The target is a DUF1858 domain-containing protein from the Parcubacteria group: MKITRKTKLKEIINDEKLRTILEEFGFPCLFCPHMKSEIETLEIGYVCDNYGIDDKKLIKKLNE

The starting binder is a nanobody, numbered sequentially along its chain: EVQLVESGGGLVQPGGSLRLSCAASGFTLNEYTDIGWVRRAPGKGEELVAYLRIRYGSTDYADSVKGRFTISADISKNTAYLQMNSLRVEDTAVYYCAKAFIFSPYYFDHWGQGTLVTVSS

The two are predicted to dock like this:
């Protein structure tokens, strides 16, 4: 699977390695008690934009 | 990195108007961004006065300001605004711009430093 800005969180959120990379880059808490189920359908590019995360570096790392 | 900087506060007479700005830096306002304006007055806790969900174009206001305050955003300028009309002495407070968690409306993860609004004769 090639990960891009349009990849939805639900496609990668259950992979512990990829989840750790997201957290290292500054993604907000993915399993906090107040988080809604919509988190699973959101594209990772929108999260990067919303939090000022370097999407190019993140995507490169996610695809390694 | 994510920063919100409020401006436009100051001293104004009752019945006057003021426009607050909330400039975002280190991130981009987009359709998944929710922005709130929260105020703190002496002797009171926090009050959410206005909330904007950009994706839906929907707004929510505290009853105390409904009809007088208007929240908006200009994505091209990466800035949100609070237009405050018909100001009253009880609107005196420090006003904070806040960004909600992308996944949790009404829960804020980033706050500005605040701008003081004083309404007095």
């Amino acid at each position: 699977m090639k990960i891009t800005r349009k990849t939805k969180l639900k496609e990668i959120i259950n992979d512990e390695k990829l989840r750790t990379i997201l957290e290292e880059f500054g993604f907000p808490c993915l399993f906090c008690p107040h988080m809604k189920s919509e988190i699973e359908t959101l594209e990772i590019g929108y999260v990067c934009d919303n939090y000022g995360i370097d999407d190019k570096k993140l995507i490169k790392k996610l695809n390694e | 990195e994510v920063q919100l900087v409020e401006s436009g506060g100051g001293l104004v007479q009752p019945g006057g108007s003021l426009r607050l700005s909330c400039a975002a830096s280190g991130f981009t306002l987009n359709e998944y961004t929710d922005i709130g304006w929260v105020r703190r007055a002496p002797g009171k806790g926090e009050e959410l006065v206005a909330y904007l969900r950009i994706r839906y174009g929907s707004t929510d206001y505290a009853d105390s300001v409904k009809g007088r305050f208007t929240i908006s955003a200009d994505i091209s300028k990466n800035t949100a605004y609070l237009q405050m009309n018909s100001l009253r002495v009880e609107d005196t407070a420090v006003y904070y711009c806040a960004k909600a968690f992308i996944f949790s409306p009404y829960y804020f993860d980033h706050w500005g430093q605040g701008t003081l609004v004083t309404v007095s004769s």

All structures and binding outcomes here are computed predictions, not laboratory measurements.

## Variant 1: Ile102 to Leu

How does substituting binder Ile102 to Leu, in CDR3, change binding?

Prediction: It erodes binding.

Ile102 rests against target Leu42, Val47, Asn50 and Tyr51, and its backbone hydrogen-bonds to Tyr51. With Leu, no reliable bound structure emerges. The two side chains are the same size but branch differently, so shape probably matters here. The starting sequence remains the working design.

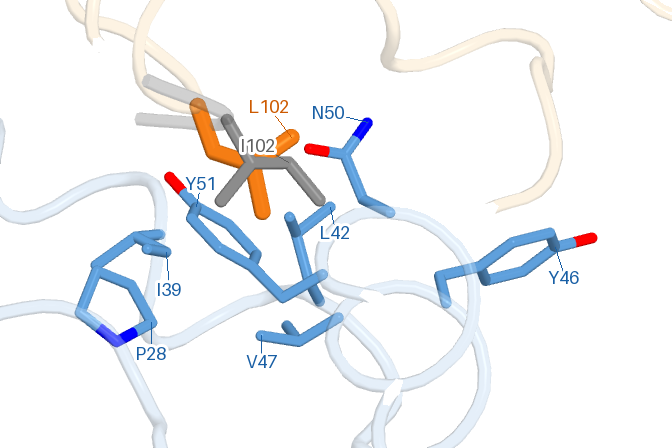
Ile102 (gray) to Leu (orange), with target residues including Leu42, Val47 and Tyr51 in blue. Dashes in these pictures mark polar contacts in a single prediction; the text goes by what most predictions agree on, which may be fewer bonds.

## Variant 2: Phe103 to Tyr

What consequence does binder Phe103 to Tyr, in CDR3, have for binding?

Prediction: Binding becomes stronger.

Phe103 sits among the target's hydrophobic Leu9, Pro28, Met35, Ile39, Leu42 and Val47. Tyr trades Val47 for Cys29 and Leu30 and forms a backbone-to-backbone hydrogen bond with target Lys36. Elsewhere, binder Thr28 packs against target Asp49, and binder Arg53 gains a salt bridge to target Glu38 while nearing the like-charged Lys36. The longer side chain may fill the pocket better. Tyr103 joins the working design.

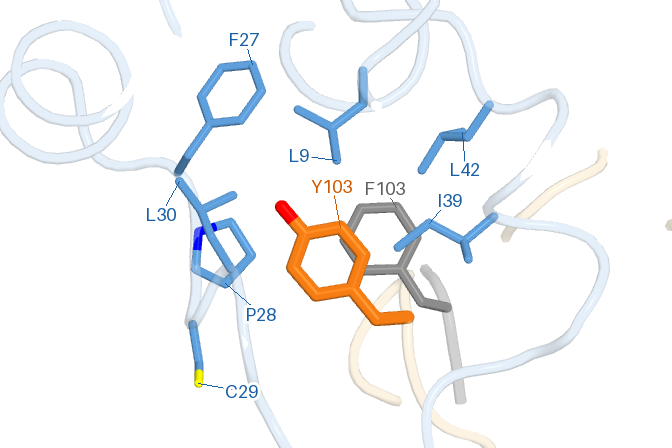
Phe103 to Tyr among target Leu9, Pro28, Cys29, Leu30, Ile39 and Leu42.

## Variant 3: Asp109 to Trp

How is binder Asp109 to Trp, in CDR3, expected to compare with the working design?

Prediction: Binding is likely to be greatly impaired.

Asp109 touches target Tyr51 and hydrogen-bonds to it. The Trp variant cannot be placed with confidence, plausibly because a bulky ring replaces a small hydrogen-bond acceptor. Asp109 stays.

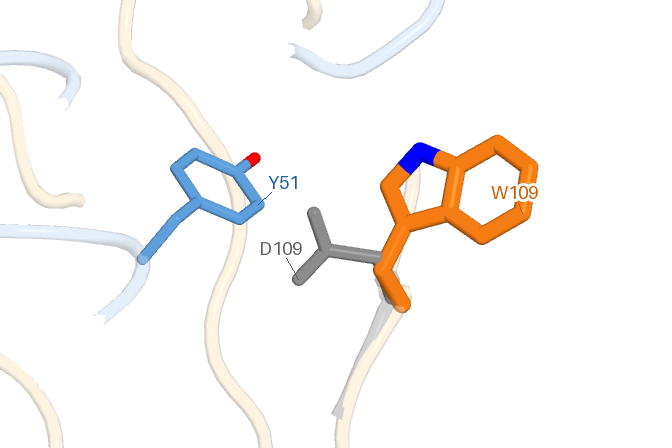
Asp109 to Trp beside target Tyr51, with the variant overlaid on the earlier design's pose.

## Variant 4: Tyr32 to Asn

How does binder Tyr32 to Asn, in CDR1, alter binding?

Prediction: It erodes binding severely.

In the working design, Tyr32 lies against target Glu38, Leu42 and Tyr46, with a hydrogen bond from its backbone to target Lys36. Asn leaves the binding mode uncertain. A small polar amide probably cannot cover the surface that the ring does, and Tyr32 is retained.

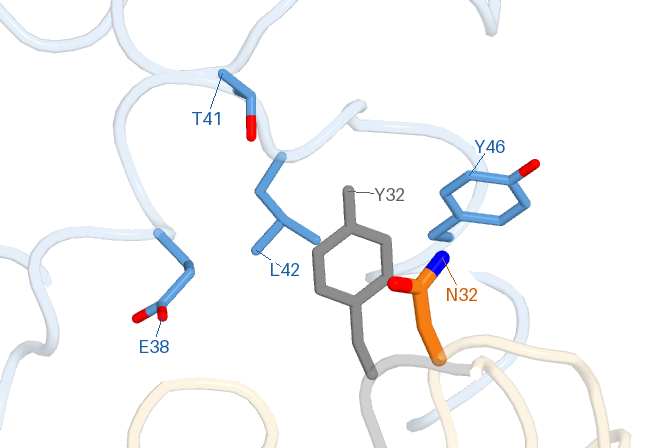
Tyr32 to Asn near target Glu38, Thr41, Leu42 and Tyr46.

## Variant 5: Pro105 to Asp

What does binder Pro105 to Asp, in CDR3, mean for binding?

Prediction: Binding becomes weaker.

Both residues contact target Lys36, but Asp forms no salt bridge despite its opposite charge. Binder Tyr32 loses its contacts with target Lys36 and Glu38, although binder Arg53 no longer sits close to Lys36. Proline's rigidity may help organize this part of the interface. Pro105 stays.

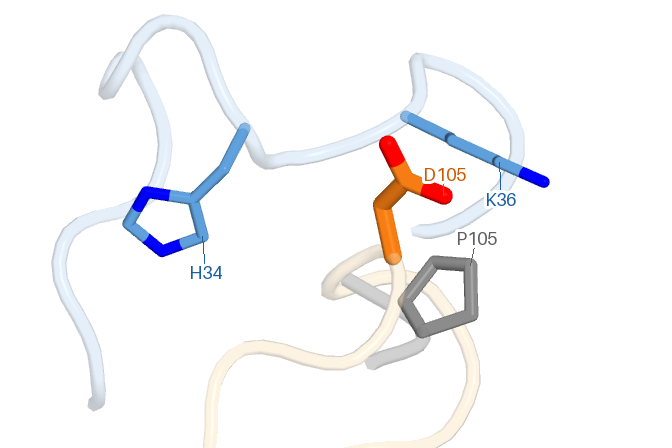
Pro105 to Asp beside target His34 and Lys36.

## Variant 6: Asp109 to Ile

What outcome is expected from binder Asp109 to Ile?

Prediction: Binding is likely far poorer than in the working design.

Ile is much closer to Asp in size than Trp is, yet it too yields no dependable complex. This points to the lost hydrogen bond with target Tyr51, or the lost charge, more than to bulk alone. The substitution is dropped.

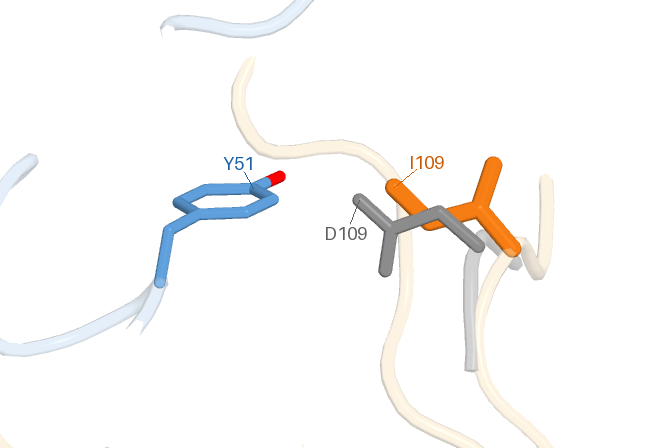
Asp109 to Ile near target Tyr51, with the variant overlaid on the earlier design's pose.

## Variant 7: Tyr107 to Leu

How does binder Tyr107 to Leu, in CDR3, affect binding?

Prediction: It leaves binding about as it is.

Tyr107 leans on target His34 and hydrogen-bonds to it, whereas Leu only grazes target Pro33. The His34 contacts apparently contribute little, a reminder that a visible hydrogen bond can be dispensable. The working design keeps Tyr107.

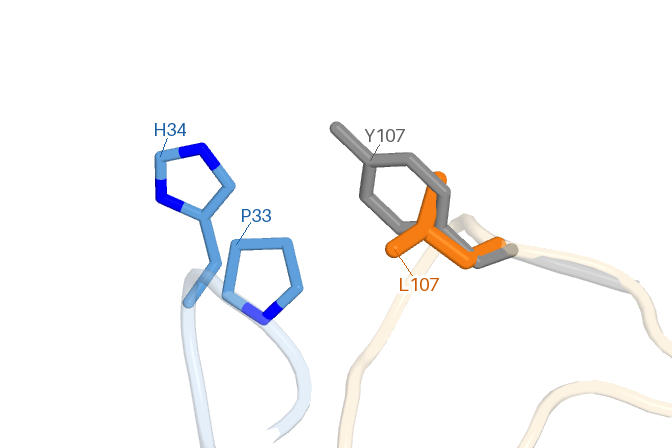
Tyr107 to Leu beside target Pro33 and His34.

## Variant 8: Ser104 to Gly

What follows for binding from binder Ser104 to Gly, in CDR3?

Prediction: Binding becomes much weaker.

Ser104 hydrogen-bonds to the backbone of target Pro33 and His34. With Gly, the binder finds no convincing position. Gly removes the hydroxyl and makes the loop more flexible, and either could be responsible. Ser104 stays.

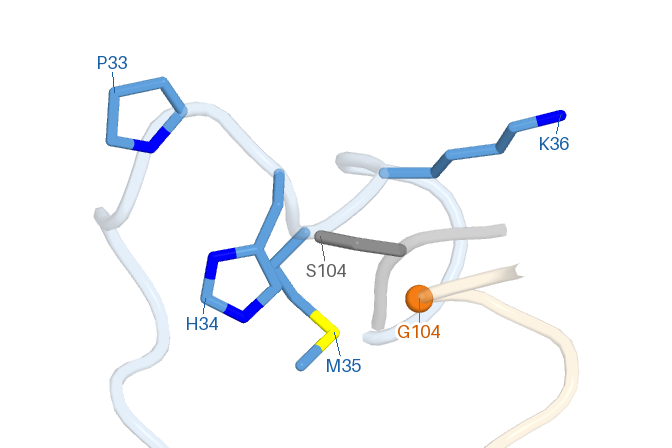
Ser104 to Gly alongside target Pro33, His34, Met35 and Lys36.

## Variant 9: Leu29 to Phe

How should binder Leu29 to Phe, in CDR1, fare against the working design?

Prediction: Binding is likely comparable.

Neither side chain touches the target consistently. Binder Ser104 gains packing against target His34, while binder Thr28 loses its packing against target Asp49 and binder Tyr32 lets go of target Lys36 and Glu38. These indirect shifts seem to have little net effect. Phe is not adopted.

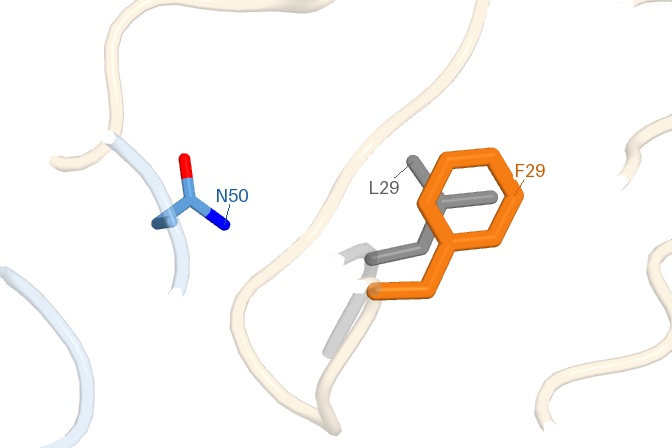
Leu29 to Phe, shown with target Asn50.

## Variant 10: Lys99 to Gln

How does binder Lys99 to Gln, in CDR3, change binding?

Prediction: It erodes binding sharply.

Lys99 hydrogen-bonds to target Asn50 and Tyr51, and the Gln variant has no trustworthy bound arrangement. Gln can also donate hydrogen bonds, so lysine's reach or positive charge may be what counts. Lys99 is retained.

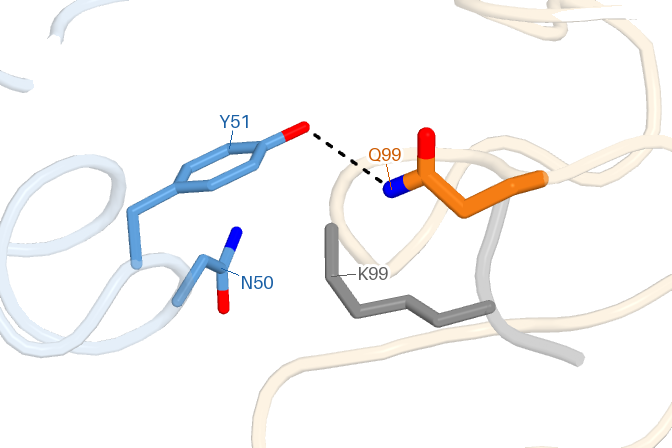
Lys99 to Gln near target Asn50 and Tyr51.

## Variant 11: Tyr32 to Leu

What consequence does binder Tyr32 to Leu have?

Prediction: Binding becomes far weaker.

Where the Tyr ring spreads across target Glu38, Leu42 and Tyr46, Leu gives no well-defined complex. Polar Asn and hydrophobic Leu both fare badly, suggesting that the site needs a broad, flat side chain. Leu is discarded.

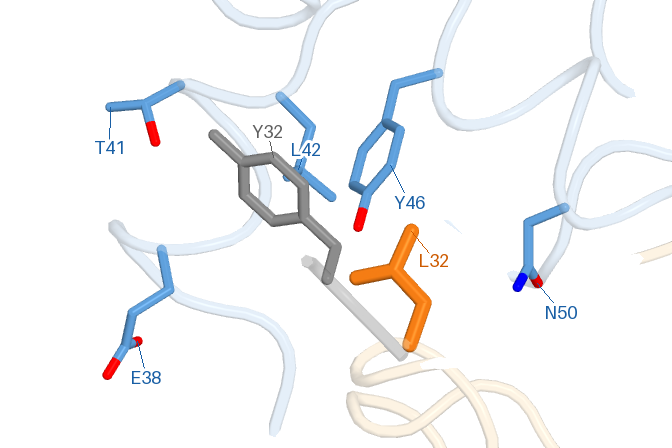
Tyr32 to Leu among target Glu38, Thr41, Leu42, Tyr46 and Asn50.

## Variant 12: Tyr32 to Trp

What is expected of binder Tyr32 to Trp, relative to the working design?

Prediction: Binding is likely improved.

Trp keeps contact with target Glu38, Leu42 and Tyr46 and extends to Ile39 and Thr41, though the backbone hydrogen bond to Lys36 disappears. Binder Asn30 gains a hydrogen bond to target Asn50, and binder Ser104 loses one to target Pro33. The larger aromatic face probably covers this patch more fully, consistent with the Asn and Leu results. Trp32 is carried forward alongside Tyr103.

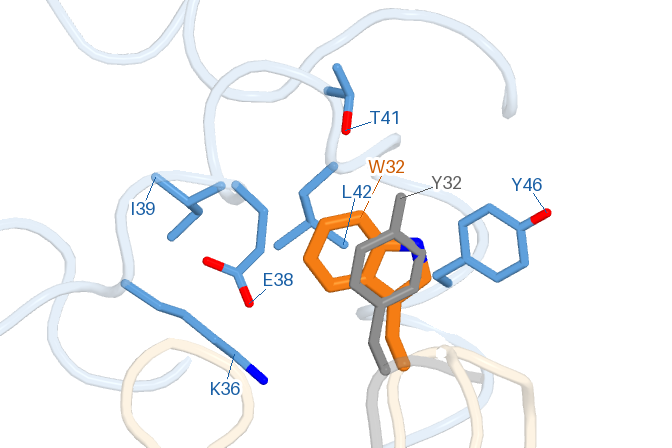
Tyr32 to Trp among target Lys36, Glu38, Ile39, Thr41, Leu42 and Tyr46.

## Variant 13: His110 to Asn

How does binder His110 to Asn, in CDR3, alter binding?

Prediction: It makes little difference.

His110 touches target Tyr51, while Asn makes no lasting contact. The backbone of binder Thr28 gains a hydrogen bond to target Asn50, and binder Tyr56 stops packing against target Glu38. The His contact appears minor, or its loss is offset. His110 stays.

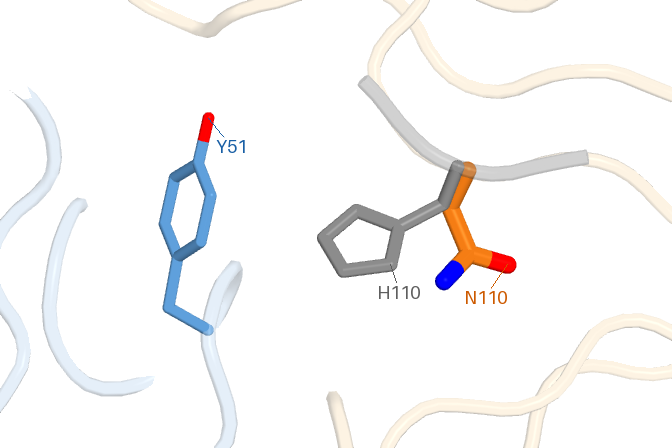
His110 to Asn beside target Tyr51.

## Variant 14: Asp109 to Ile, with Trp32

What does binder Asp109 to Ile do now that the working design carries Trp32?

Prediction: Binding again becomes much weaker.

Ile cannot reproduce the hydrogen bond from Asp109 to target Tyr51, and the binder's placement is once more unresolved. The gain at position 32 evidently does not compensate. Asp109 is kept.

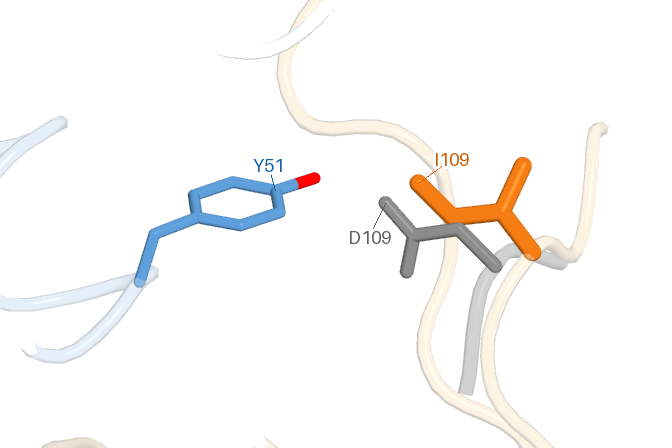
Asp109 to Ile next to target Tyr51.

## Variant 15: Ala100 to Ser

How is binder Ala100 to Ser, in CDR3, expected to compare with the working design?

Prediction: Binding is likely to be severely impaired.

Ala100 only brushes target Tyr51, yet Ser leaves no credible bound structure. The contacts do not explain so large an effect, though an added hydroxyl might disturb the loop's own conformation. Ala100 stays.

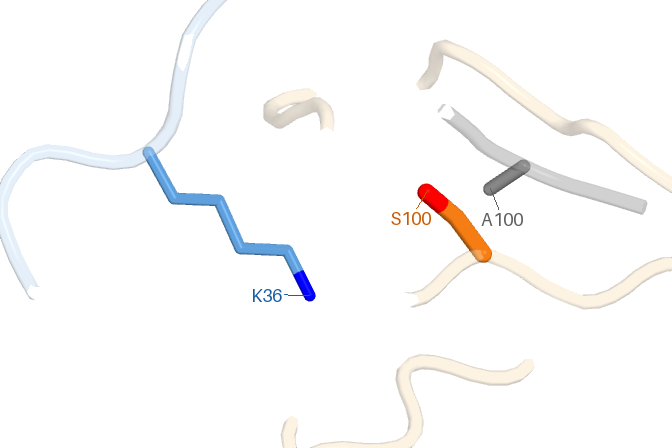
Ala100 to Ser, shown with target Lys36.

## Variant 16: Leu29 to Phe, with Trp32

How does binder Leu29 to Phe change binding with Trp32 in place?

Prediction: It boosts binding.

Leu29 has no persistent target contact, and Phe merely skims target Asn50. However, the backbone of binder Thr28 gains a hydrogen bond to Asn50, and binder Trp32 gains both packing and a backbone hydrogen bond with target Lys36. Phe probably acts indirectly, by adjusting CDR1. The same substitution is about neutral with Tyr32, so its benefit appears to depend on Trp32. Phe29 is adopted.

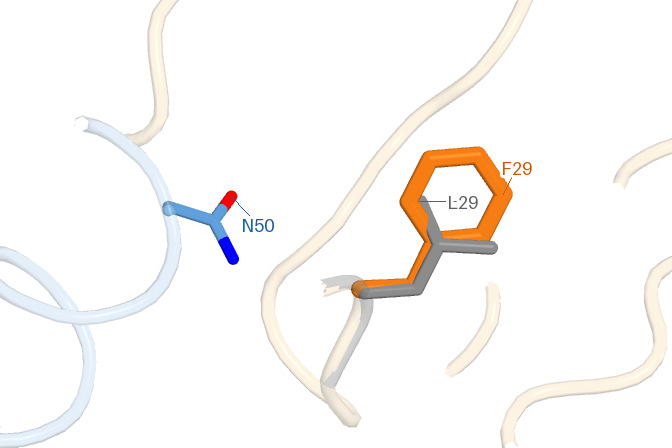
Leu29 to Phe near target Asn50.

## What the target wants

The best design combines Leu29 to Phe, Tyr32 to Trp and Phe103 to Tyr. It is predicted to bind far better than the starting nanobody, with moderate confidence in the modelled interface.

Final sequence: EVQLVESGGGLVQPGGSLRLSCAASGFTFNEWTDIGWVRRAPGKGEELVAYLRIRYGSTDYADSVKGRFTISADISKNTAYLQMNSLRVEDTAVYYCAKAFIYSPYYFDHWGQGTLVTVSS

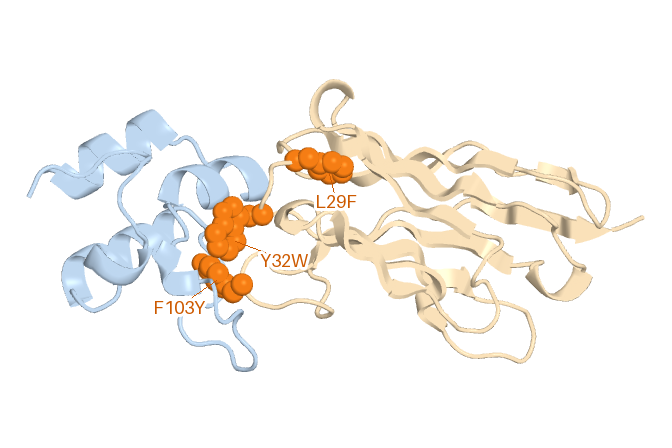
The final complex, with the target pale blue, the binder pale orange and the substituted side chains as orange spheres.

The predictions favor large aromatics at two binder positions: Tyr103 in the hydrophobic pocket around target Leu9, Pro28 and Met35, and Trp32 across target Glu38, Ile39, Leu42 and Tyr46. With Trp32 present, they also favor Phe29 in a supporting role.

Around target Asn50 and Tyr51, they favor keeping the binder's beta-branched Ile102, its long, positive Lys99 and its hydrogen-bond acceptor Asp109. Along the target loop from Pro33 to Lys36, they prefer the small hydroxyl of binder Ser104 and the rigid Pro105. Binder positions 107 and 110 look more forgiving, on the evidence of one substitution each.

The binder changes predicted to cost the most are smaller, nonaromatic residues at 32, hydrophobic residues at 109, Gln at 99, Ser at 100 and Gly at 104. Leu at 102 and Asp at 105 are also disfavored, however reasonable a near-identical side chain or a complementary charge may look.